Scientist: The target is hydrogenase maturation protease: MKKEGKYKTIVFGIGNTGRQDDGLGWLFLDFLKTQNPHMDLEYRYQLQIEDAELILNYETVIFIDATKEDTGDGFYFKTCKPSEAYSFSTHALKPETILHLTNTLYYYNPKAFILGIQGYQWELEIGISKKAKININKAKDYFKKNVIVDCILTN

The starting minibinder is: MSRKQRKKQELFLLYKEVKKRIIEVAEALGGEEDPEVKKILERSLNSLKKIFFALLEKIENSN

Structure prediction before any mutation:
């Protein structure tokens, strides 16, 4: 049974705006709200077990989070697949773990992607670093041109 | 350990984590006074209950 979601795509923005660049996922969702992306948007401090049930209602799932990894371009956008790789910390579930739970419990595998935006500063402070600002702007441009357009044309 | 035993262990670990999460959310709901936050917690709890019963069904069928 479909819930209140109107769209085939859900986007999770993950992080904490009170920790500088850890807020990149939420800031990205704030941007998406202004774009009428034909996507349902969900803010999270962390992914939770119940998210594995929520995504049953969607054909496509996108996870947006800050990354400490050196990305080269300031961000990456890649396919996300279910994985048993275990950190079953109930407070730090990875996107791959959520997909694994959905597959295990319901035999369902939506299309899934991770947008990782490289961050640099993580102190308990509001405001992202200058370099993170450049990176999120690059990611916004990419997403708008490639992901939002594709979602509109194929839905 | 056999594939069946590993799957059963995985299901049991998931059972424990889901039960722990349900308790956490139920406790948070009991102490919350903000109607909007309560609504979010109630939604979370309902989803967790669905997951819990789906998981119990899988454990029962794994015998």
């Amino acid at each position: 049974m479909k819930k209140e979601g109107k769209y085939k795509t859900i986007v999770f923005g993950i992080g904490n705006t009170g920790r500088q660049d850890d807020g990149l996922g939420w800031l990205f969702l704030d941007f998406l709200k202004t774009q009428n992306p034909h996507m349902d948007l969900e803010y999270r401090y962390q992914l939770q077990i119940e998210d594995a049930e929520l995504i049953l209602n969607y054909e496509t799932v996108i996870f947006i989070d800050a990354t400490k990894e050196d990305t080269g371009d300031g961000f990456y956008f890649k396919t996300c697949k279910p994985s048993e790789a275990y950190s079953f910390s109930t407070h730090a579930l990875k996107p791959e773990t959520i997909l694994h739970l959905t597959n295990t419990l319901y035999y369902y595998n939506p299309k899934a992607f991770i947008l990782g935006i490289q961050g640099y500063q993580w102190e308990l402070e509001i405001g992202i670093s200058k370099k993170a600002k450049i990176n999120i702007n690059k990611a916004k441009d990419y997403f708008k041109k490639n992901v939002i357009v594709d979602c509109i044309l194929t839905n | 350990m056999s594939r069946k035993q590993r799957k059963k262990q995985e299901l049991f670990l998931l059972y424990k984590e889901v039960k722990k999460r349900i308790i956490e959310v139920a406790e948070a709901l009991g102490g919350e006074e903000d109607p909007e936050v309560k609504k979010i917690l109630e939604r979370s709890l309902n989803s967790l209950k669905k997951i819990f019963f789906a998981l119990l069904e899988k454990i029962e069928n794994s015998n």

Colleague: Every structure and outcome here comes from computation, not from an assay.

Scientist: Can I order the binder with glutamine in place of Arg43, valine in place of Ser44 and asparagine in place of Leu48 without worrying about losing binding?

Colleague: No, predicted binding drops sharply. Binder Ser44 hydrogen-bonds to target Glu50, Leu48 rests against target Ile49 and Glu50, and Arg43 only grazes the target. The mutant cannot be placed reliably, so its contacts are unknown. Putting a polar group against target Ile49 may be costly, but no mutation is isolated.

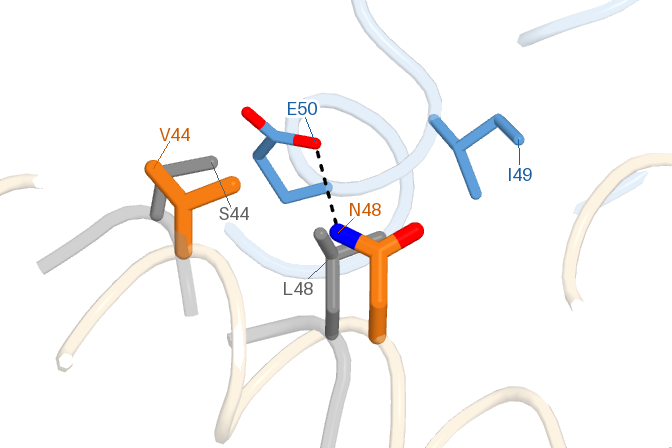
Asparagine in place of Leu48 and valine in place of Ser44 near target Ile49 and Glu50, with old side chains gray, new ones orange and target residues blue. The close-ups each come from a single predicted structure, whose polar contacts are dashed; some don't hold up in repeat predictions, and the text doesn't count them.

Scientist: If we introduce leucine in place of Ile51, should we expect the binder to improve?

Colleague: Yes, a large improvement is expected, making this the running best. Leucine keeps isoleucine's contacts with target Ile49, Glu53 and Leu105 but leaves Glu50. Binder Lys50 trades its salt bridge to target Glu53 for packing. Leucine's shape and stronger preference for helices may help, though the contacts alone don't explain the gain.

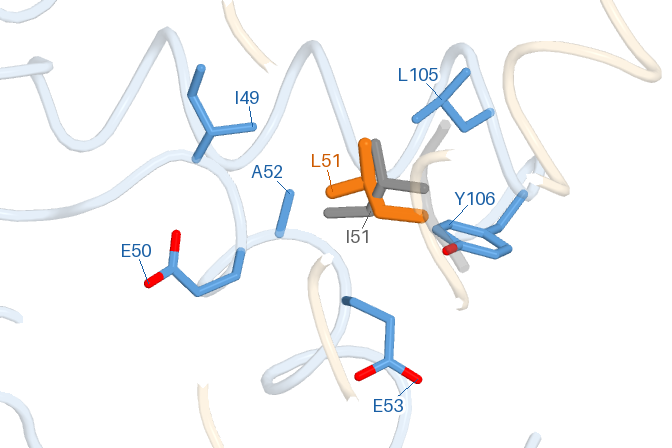
Leucine in place of Ile51 among target Ile49, Glu50, Glu53 and Leu105.

Scientist: Where does the mutant with valine in place of Glu10 land relative to the running best?

Colleague: Far below it in the prediction. Binder Glu10 touches target Tyr86 and His100, hydrogen-bonding to the histidine. Valine keeps only Tyr86, which suggests that the polar link matters.

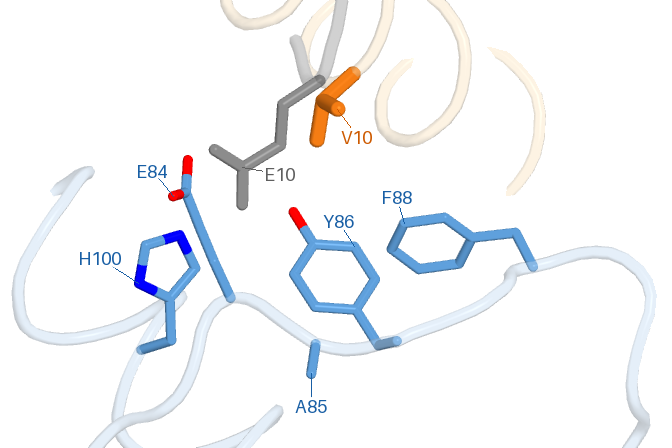
Valine in place of Glu10 near target Tyr86 and His100.

Scientist: Is leucine in place of Glu10 an upgrade or a downgrade?

Colleague: A large predicted downgrade. Leucine reaches target Tyr86, Phe88 and Thr104, but cannot hydrogen-bond to His100. Added hydrophobic contact apparently does not replace that bond, so glutamate stays.

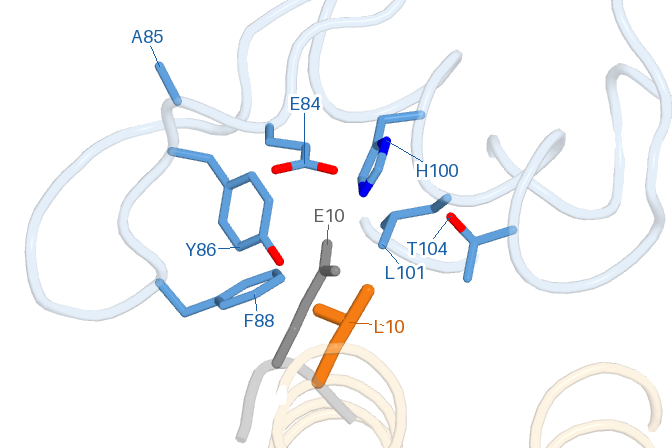
Leucine in place of Glu10 near target Tyr86, Phe88, His100 and Thr104.

Scientist: Can I order leucine in place of Lys8, isoleucine in place of Leu14 and leucine in place of Ser47 without losing binding?

Colleague: Yes, predicted binding improves greatly, and all three join the running best. Binder Leu47 gives up serine's hydrogen bond to target Glu53, still lies against Glu50 and Glu53, and now reaches target Leu54. Binder Ile14 keeps target Phe88 and Leu101 while losing Ile49 and Leu105. Position 8 makes no lasting contact either way. The new leucine pairing is a plausible cause, but the mutations share the credit.

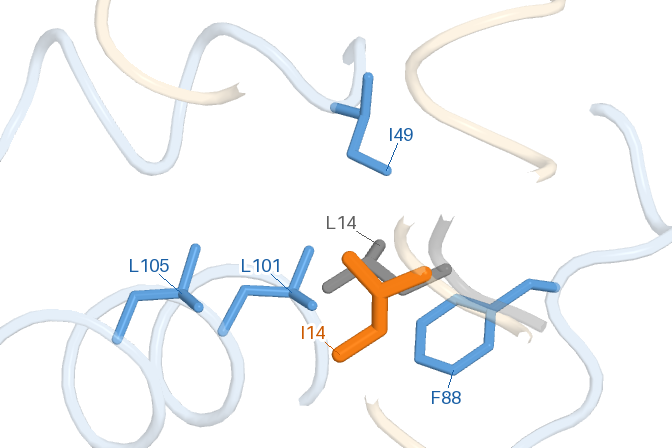
Isoleucine in place of Leu14 near target Ile49, Phe88, Leu101 and Leu105.

Scientist: With histidine in place of each of Glu10, Arg21 and Arg43, should we expect improvement?

Colleague: No, expect a steep decline. Binder Glu10 loses its bond to target His100, while Arg21 and Arg43 lose their salt bridges to target Glu50 and Glu42, respectively. The histidines only brush the surface, probably being too short and too weakly charged to replace the arginines.

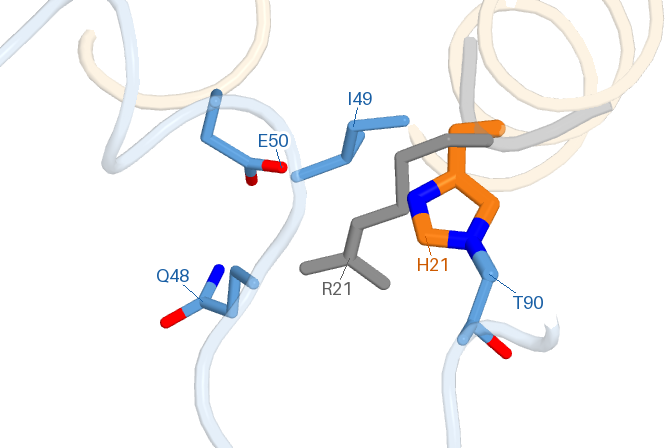
Histidine in place of Arg21 near target Gln48, Ile49 and Glu50.

Scientist: Where does asparagine in place of Lys50 land?

Colleague: On par with the running best, as modelled. Both residues lie against target Glu53, and asparagine adds a hydrogen bond to it. A positive charge seems unnecessary here, but lysine stays.

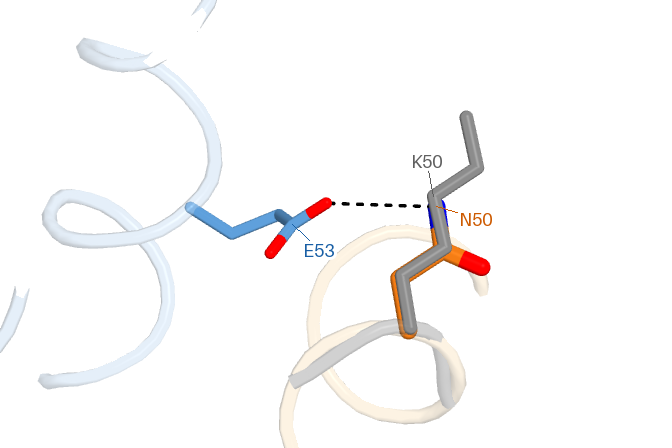
Asparagine in place of Lys50 beside target Glu53.

Scientist: Is aspartate in place of Lys20 an upgrade or a downgrade?

Colleague: Neither; the prediction is a sideways move, and it isn't kept. Binder Glu10 gains a hydrogen bond to target Tyr86, but neither residue at position 20 consistently meets the target, which probably explains why reversing the charge is tolerated.

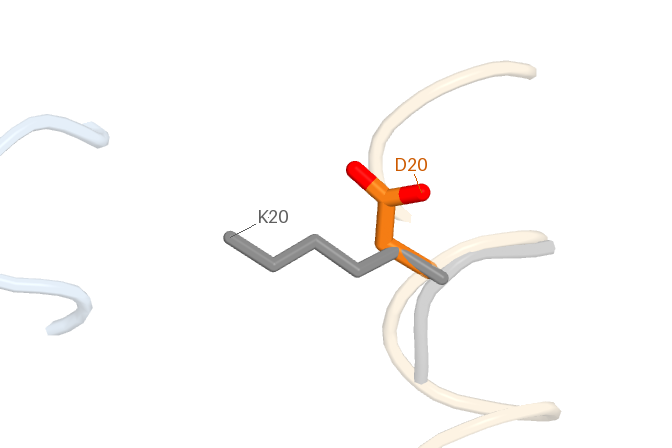
Aspartate in place of Lys20, with no target residue near enough to draw.

Scientist: Can I safely order aspartate in place of Glu10, glutamate in place of Leu47 and serine in place of Leu55?

Colleague: No, computed binding falls a long way, and the binder shifts position. Its Asp10 misses target His100 and sits near the like-charged Glu84. Binder Glu47 keeps only target Glu53, losing Glu50 and Leu54, and Ser55 hardly reaches target Leu105, where leucine sits snugly. Both repulsion and lost hydrophobic contact could contribute.

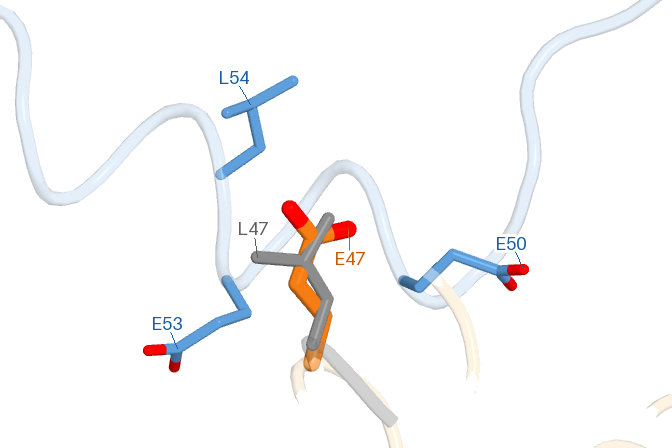
Glutamate in place of Leu47 near target Glu50, Glu53 and Leu54.

Scientist: Should we expect improvement from aspartate in place of Glu42, alanine in place of Leu47 and methionine in place of Leu55?

Colleague: No, expect a large decline. Binder position 42 stays out of the interface, and Met55 preserves the contact with target Leu105. Alanine at 47 still touches target Glu50 and Glu53 but falls short of Leu54. That gap is a likely factor, although the other mutations cannot be excluded.

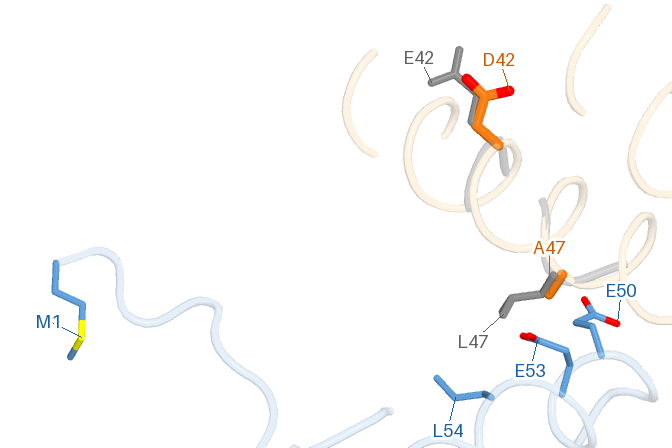
Alanine in place of Leu47 and aspartate in place of Glu42, with target Glu50, Glu53 and Leu54.

Scientist: Where do we land with methionine in place of Glu17 and alanine in place of both Ser44 and Lys58?

Colleague: Level with the running best in the prediction, so nothing is carried forward. Binder position 17 moves from target Phe88 to Ile49. Alanine at 44 touches target Glu50 without serine's hydrogen bond, and alanine at 58 loses lysine's bonds to target Tyr107 and the Thr104 backbone. Those bonds may be dispensable, or offset by methionine and a new bond from binder Glu10 to target Tyr86.

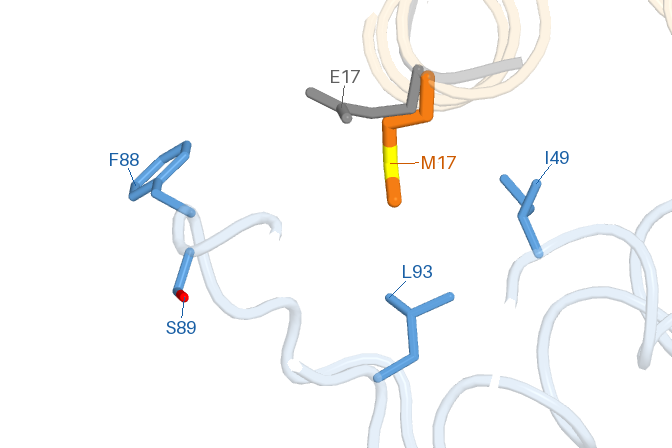
Methionine in place of Glu17 near target Ile49 and Phe88.

Scientist: Take alanine in place of Glu17, histidine in place of Ser44 and valine in place of Leu47. Upgrade or downgrade?

Colleague: A large downgrade is predicted. Binder Ala17 still meets target Phe88, and His44 still hydrogen-bonds to target Glu50. Valine at 47 picks up target Met1 but loses Leu54, and binder Leu55 comes away from target Leu105. Poorer hydrophobic packing along the second helix may be responsible.

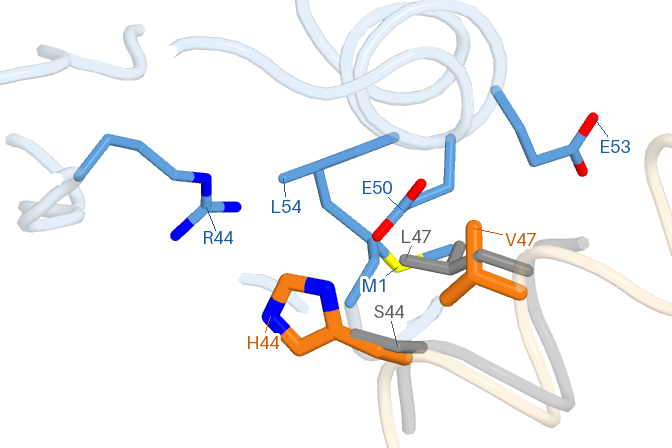
Valine in place of Leu47 and histidine in place of Ser44 near target Met1, Glu50, Glu53 and Leu54.

Scientist: Can I order aspartate in place of Glu10, lysine in place of Arg21 and glycine in place of Leu48 without losing binding?

Colleague: No, binding is expected to drop heavily. Binder Asp10 loses the bond to target His100. Lysine preserves the salt bridge to target Glu50 but loses Gln48, while glycine scarcely meets Glu50, which leucine presses against. Glycine may also loosen the helix.

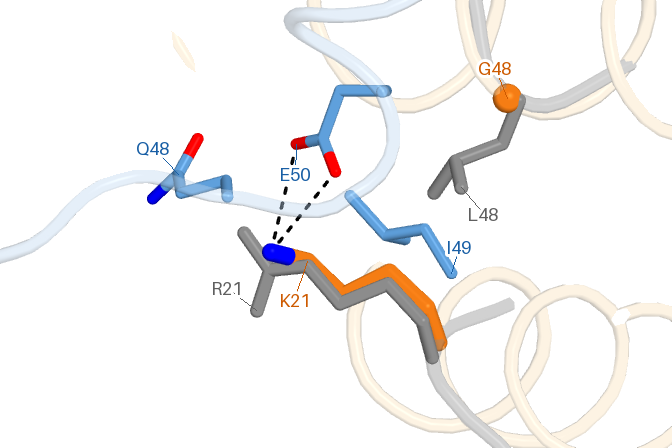
Lysine in place of Arg21 and glycine in place of Leu48 near target Gln48, Ile49 and Glu50.

Scientist: If we introduce proline in place of Leu13, aspartate in place of Lys50 and leucine in place of Ala54, should the binder improve?

Colleague: No, expect a decline. Proline keeps the contact with target Phe88 but may distort the first helix, and binder Glu10 loses its bond to target His100. Aspartate gains a salt bridge to target Lys2 yet sits against the negative Glu53. Leucine adds target Leu105 to alanine's Tyr106 contact, apparently without making up the difference.

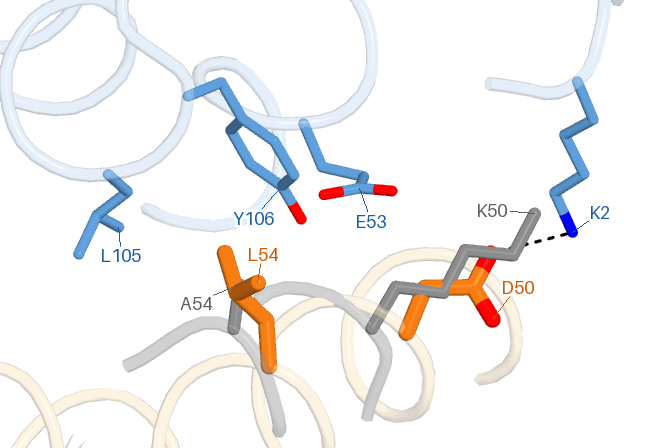
Aspartate in place of Lys50 and leucine in place of Ala54 near target Lys2, Glu53, Leu105 and Tyr106.

Scientist: Where does the mutant with tyrosine in place of Leu11, tryptophan in place of Ile14 and phenylalanine in place of Ala54 land?

Colleague: Far below the running best, and the prediction finds no dependable arrangement on the target. In the running best, Leu11 skims target Thr104 and Leu105, Ile14 fits against target Phe88 and Leu101, and Ala54 meets target Tyr106. Three aromatic rings may overcrowd this face, but there are no reliable new contacts to confirm that.

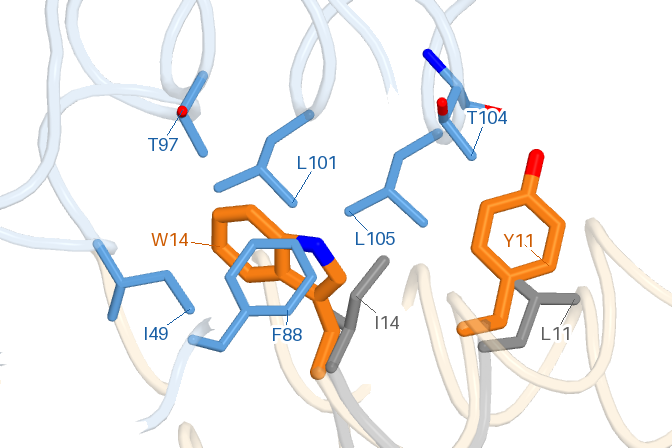
Tryptophan in place of Ile14 and tyrosine in place of Leu11, overlaid on the earlier design's pose near target Phe88, Leu101, Thr104 and Leu105.

Scientist: Is leucine in place of Ile14, with lysine in place of Arg43 and tryptophan in place of Lys58, an upgrade or a downgrade?

Colleague: A large modelled downgrade. The binder moves, and all three positions lose their target partners: Phe88 and Leu101 for 14, Glu42 for 43, and Thr104, Leu105 and Tyr107 for 58. Leucine at 14 packs well in earlier designs, so the other mutations or the combination seem likelier causes.

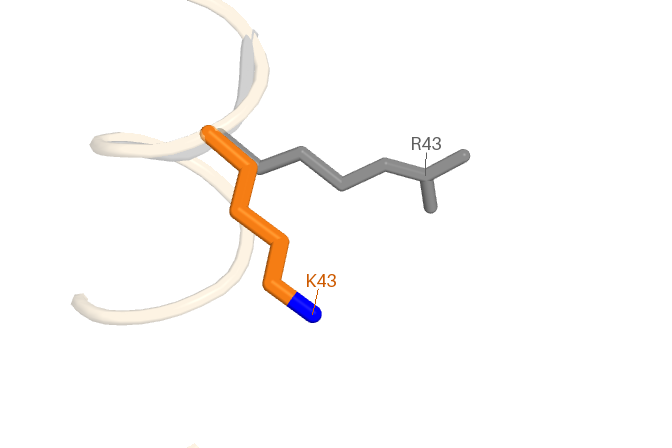
Lysine in place of Arg43, with the old binder overlaid on the new pose and no target residue near enough to draw.

Scientist: Can I order methionine in place of Leu13 without worry?

Colleague: Yes, predicted binding holds steady. Methionine keeps target Phe88 and adds Tyr86, but the extra contact brings no clear benefit, so leucine stays.

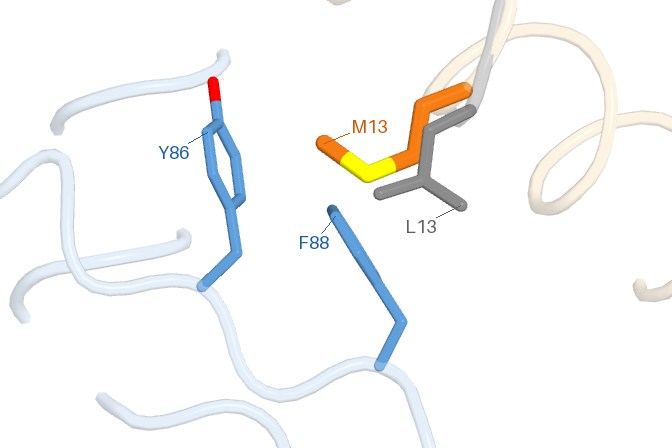
Methionine in place of Leu13 beside target Tyr86 and Phe88.

Scientist: Should we expect valine in place of Ala54 to improve the binder?

Colleague: No, expect no meaningful change. Valine keeps target Tyr106 and adds Leu105, whose backbone gains a hydrogen bond from binder Lys58. There seems to be room for a slightly larger side chain, but alanine stays.

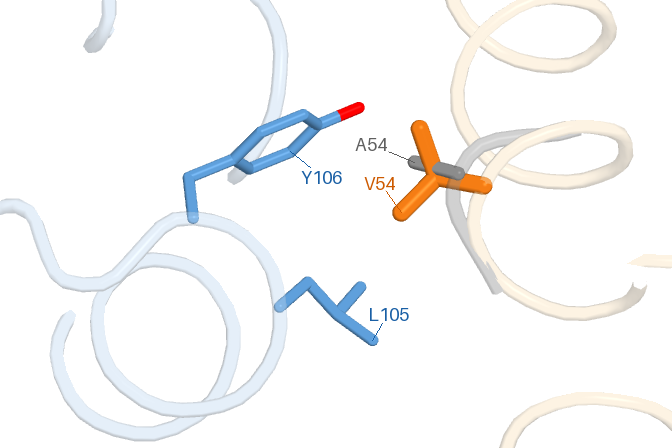
Valine in place of Ala54 beside target Leu105 and Tyr106.

Scientist: Which design is best overall?

Colleague: The one with leucine in place of Lys8, Ser47 and Ile51, and isoleucine in place of Leu14. Its interface is confidently modelled, and it is predicted to be far better than the start: MSRKQRKLQELFLIYKEVKKRIIEVAEALGGEEDPEVKKILERSLNLLKKLFFALLEKIENSN

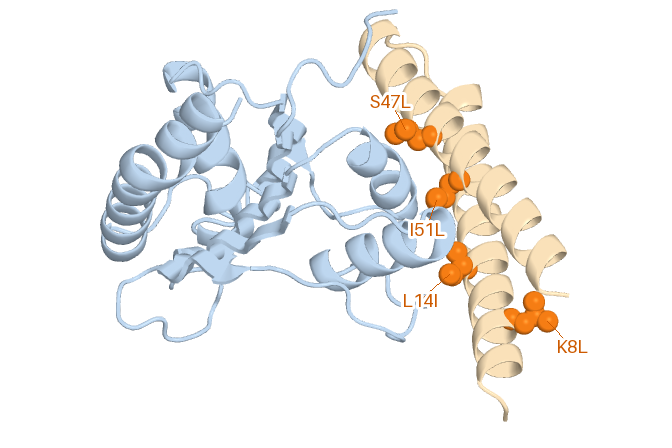
The final complex, with the target pale blue, the binder pale orange and side chains that differ from the start as orange spheres.

Scientist: So what does this target want from a binder?

Colleague: The predictions favor two helices laying medium-sized aliphatic side chains over target Ile49, Leu54, Phe88, Leu101 and Leu105. Leucine at binder position 51 has the clearest support. Leucine at 47 is the only residue tried there that reaches target Leu54, though it is never tested alone. Binder Leu13, Ile14, Val18, Leu48 and Leu55 complete that face.

Around it, they favor glutamate at binder position 10 to hydrogen-bond with target His100 and, less certainly, arginines at 21 and 43 to pair with target Glu50 and Glu42. Binder positions 13, 20, 50 and 54 each tolerate the single mutation tried. The predictions argue against valine or leucine at 10 and, from combined mutations only, against shortening Glu10, small or polar residues at 47, 48 and 55, proline within a helix, and several bulky aromatics at once.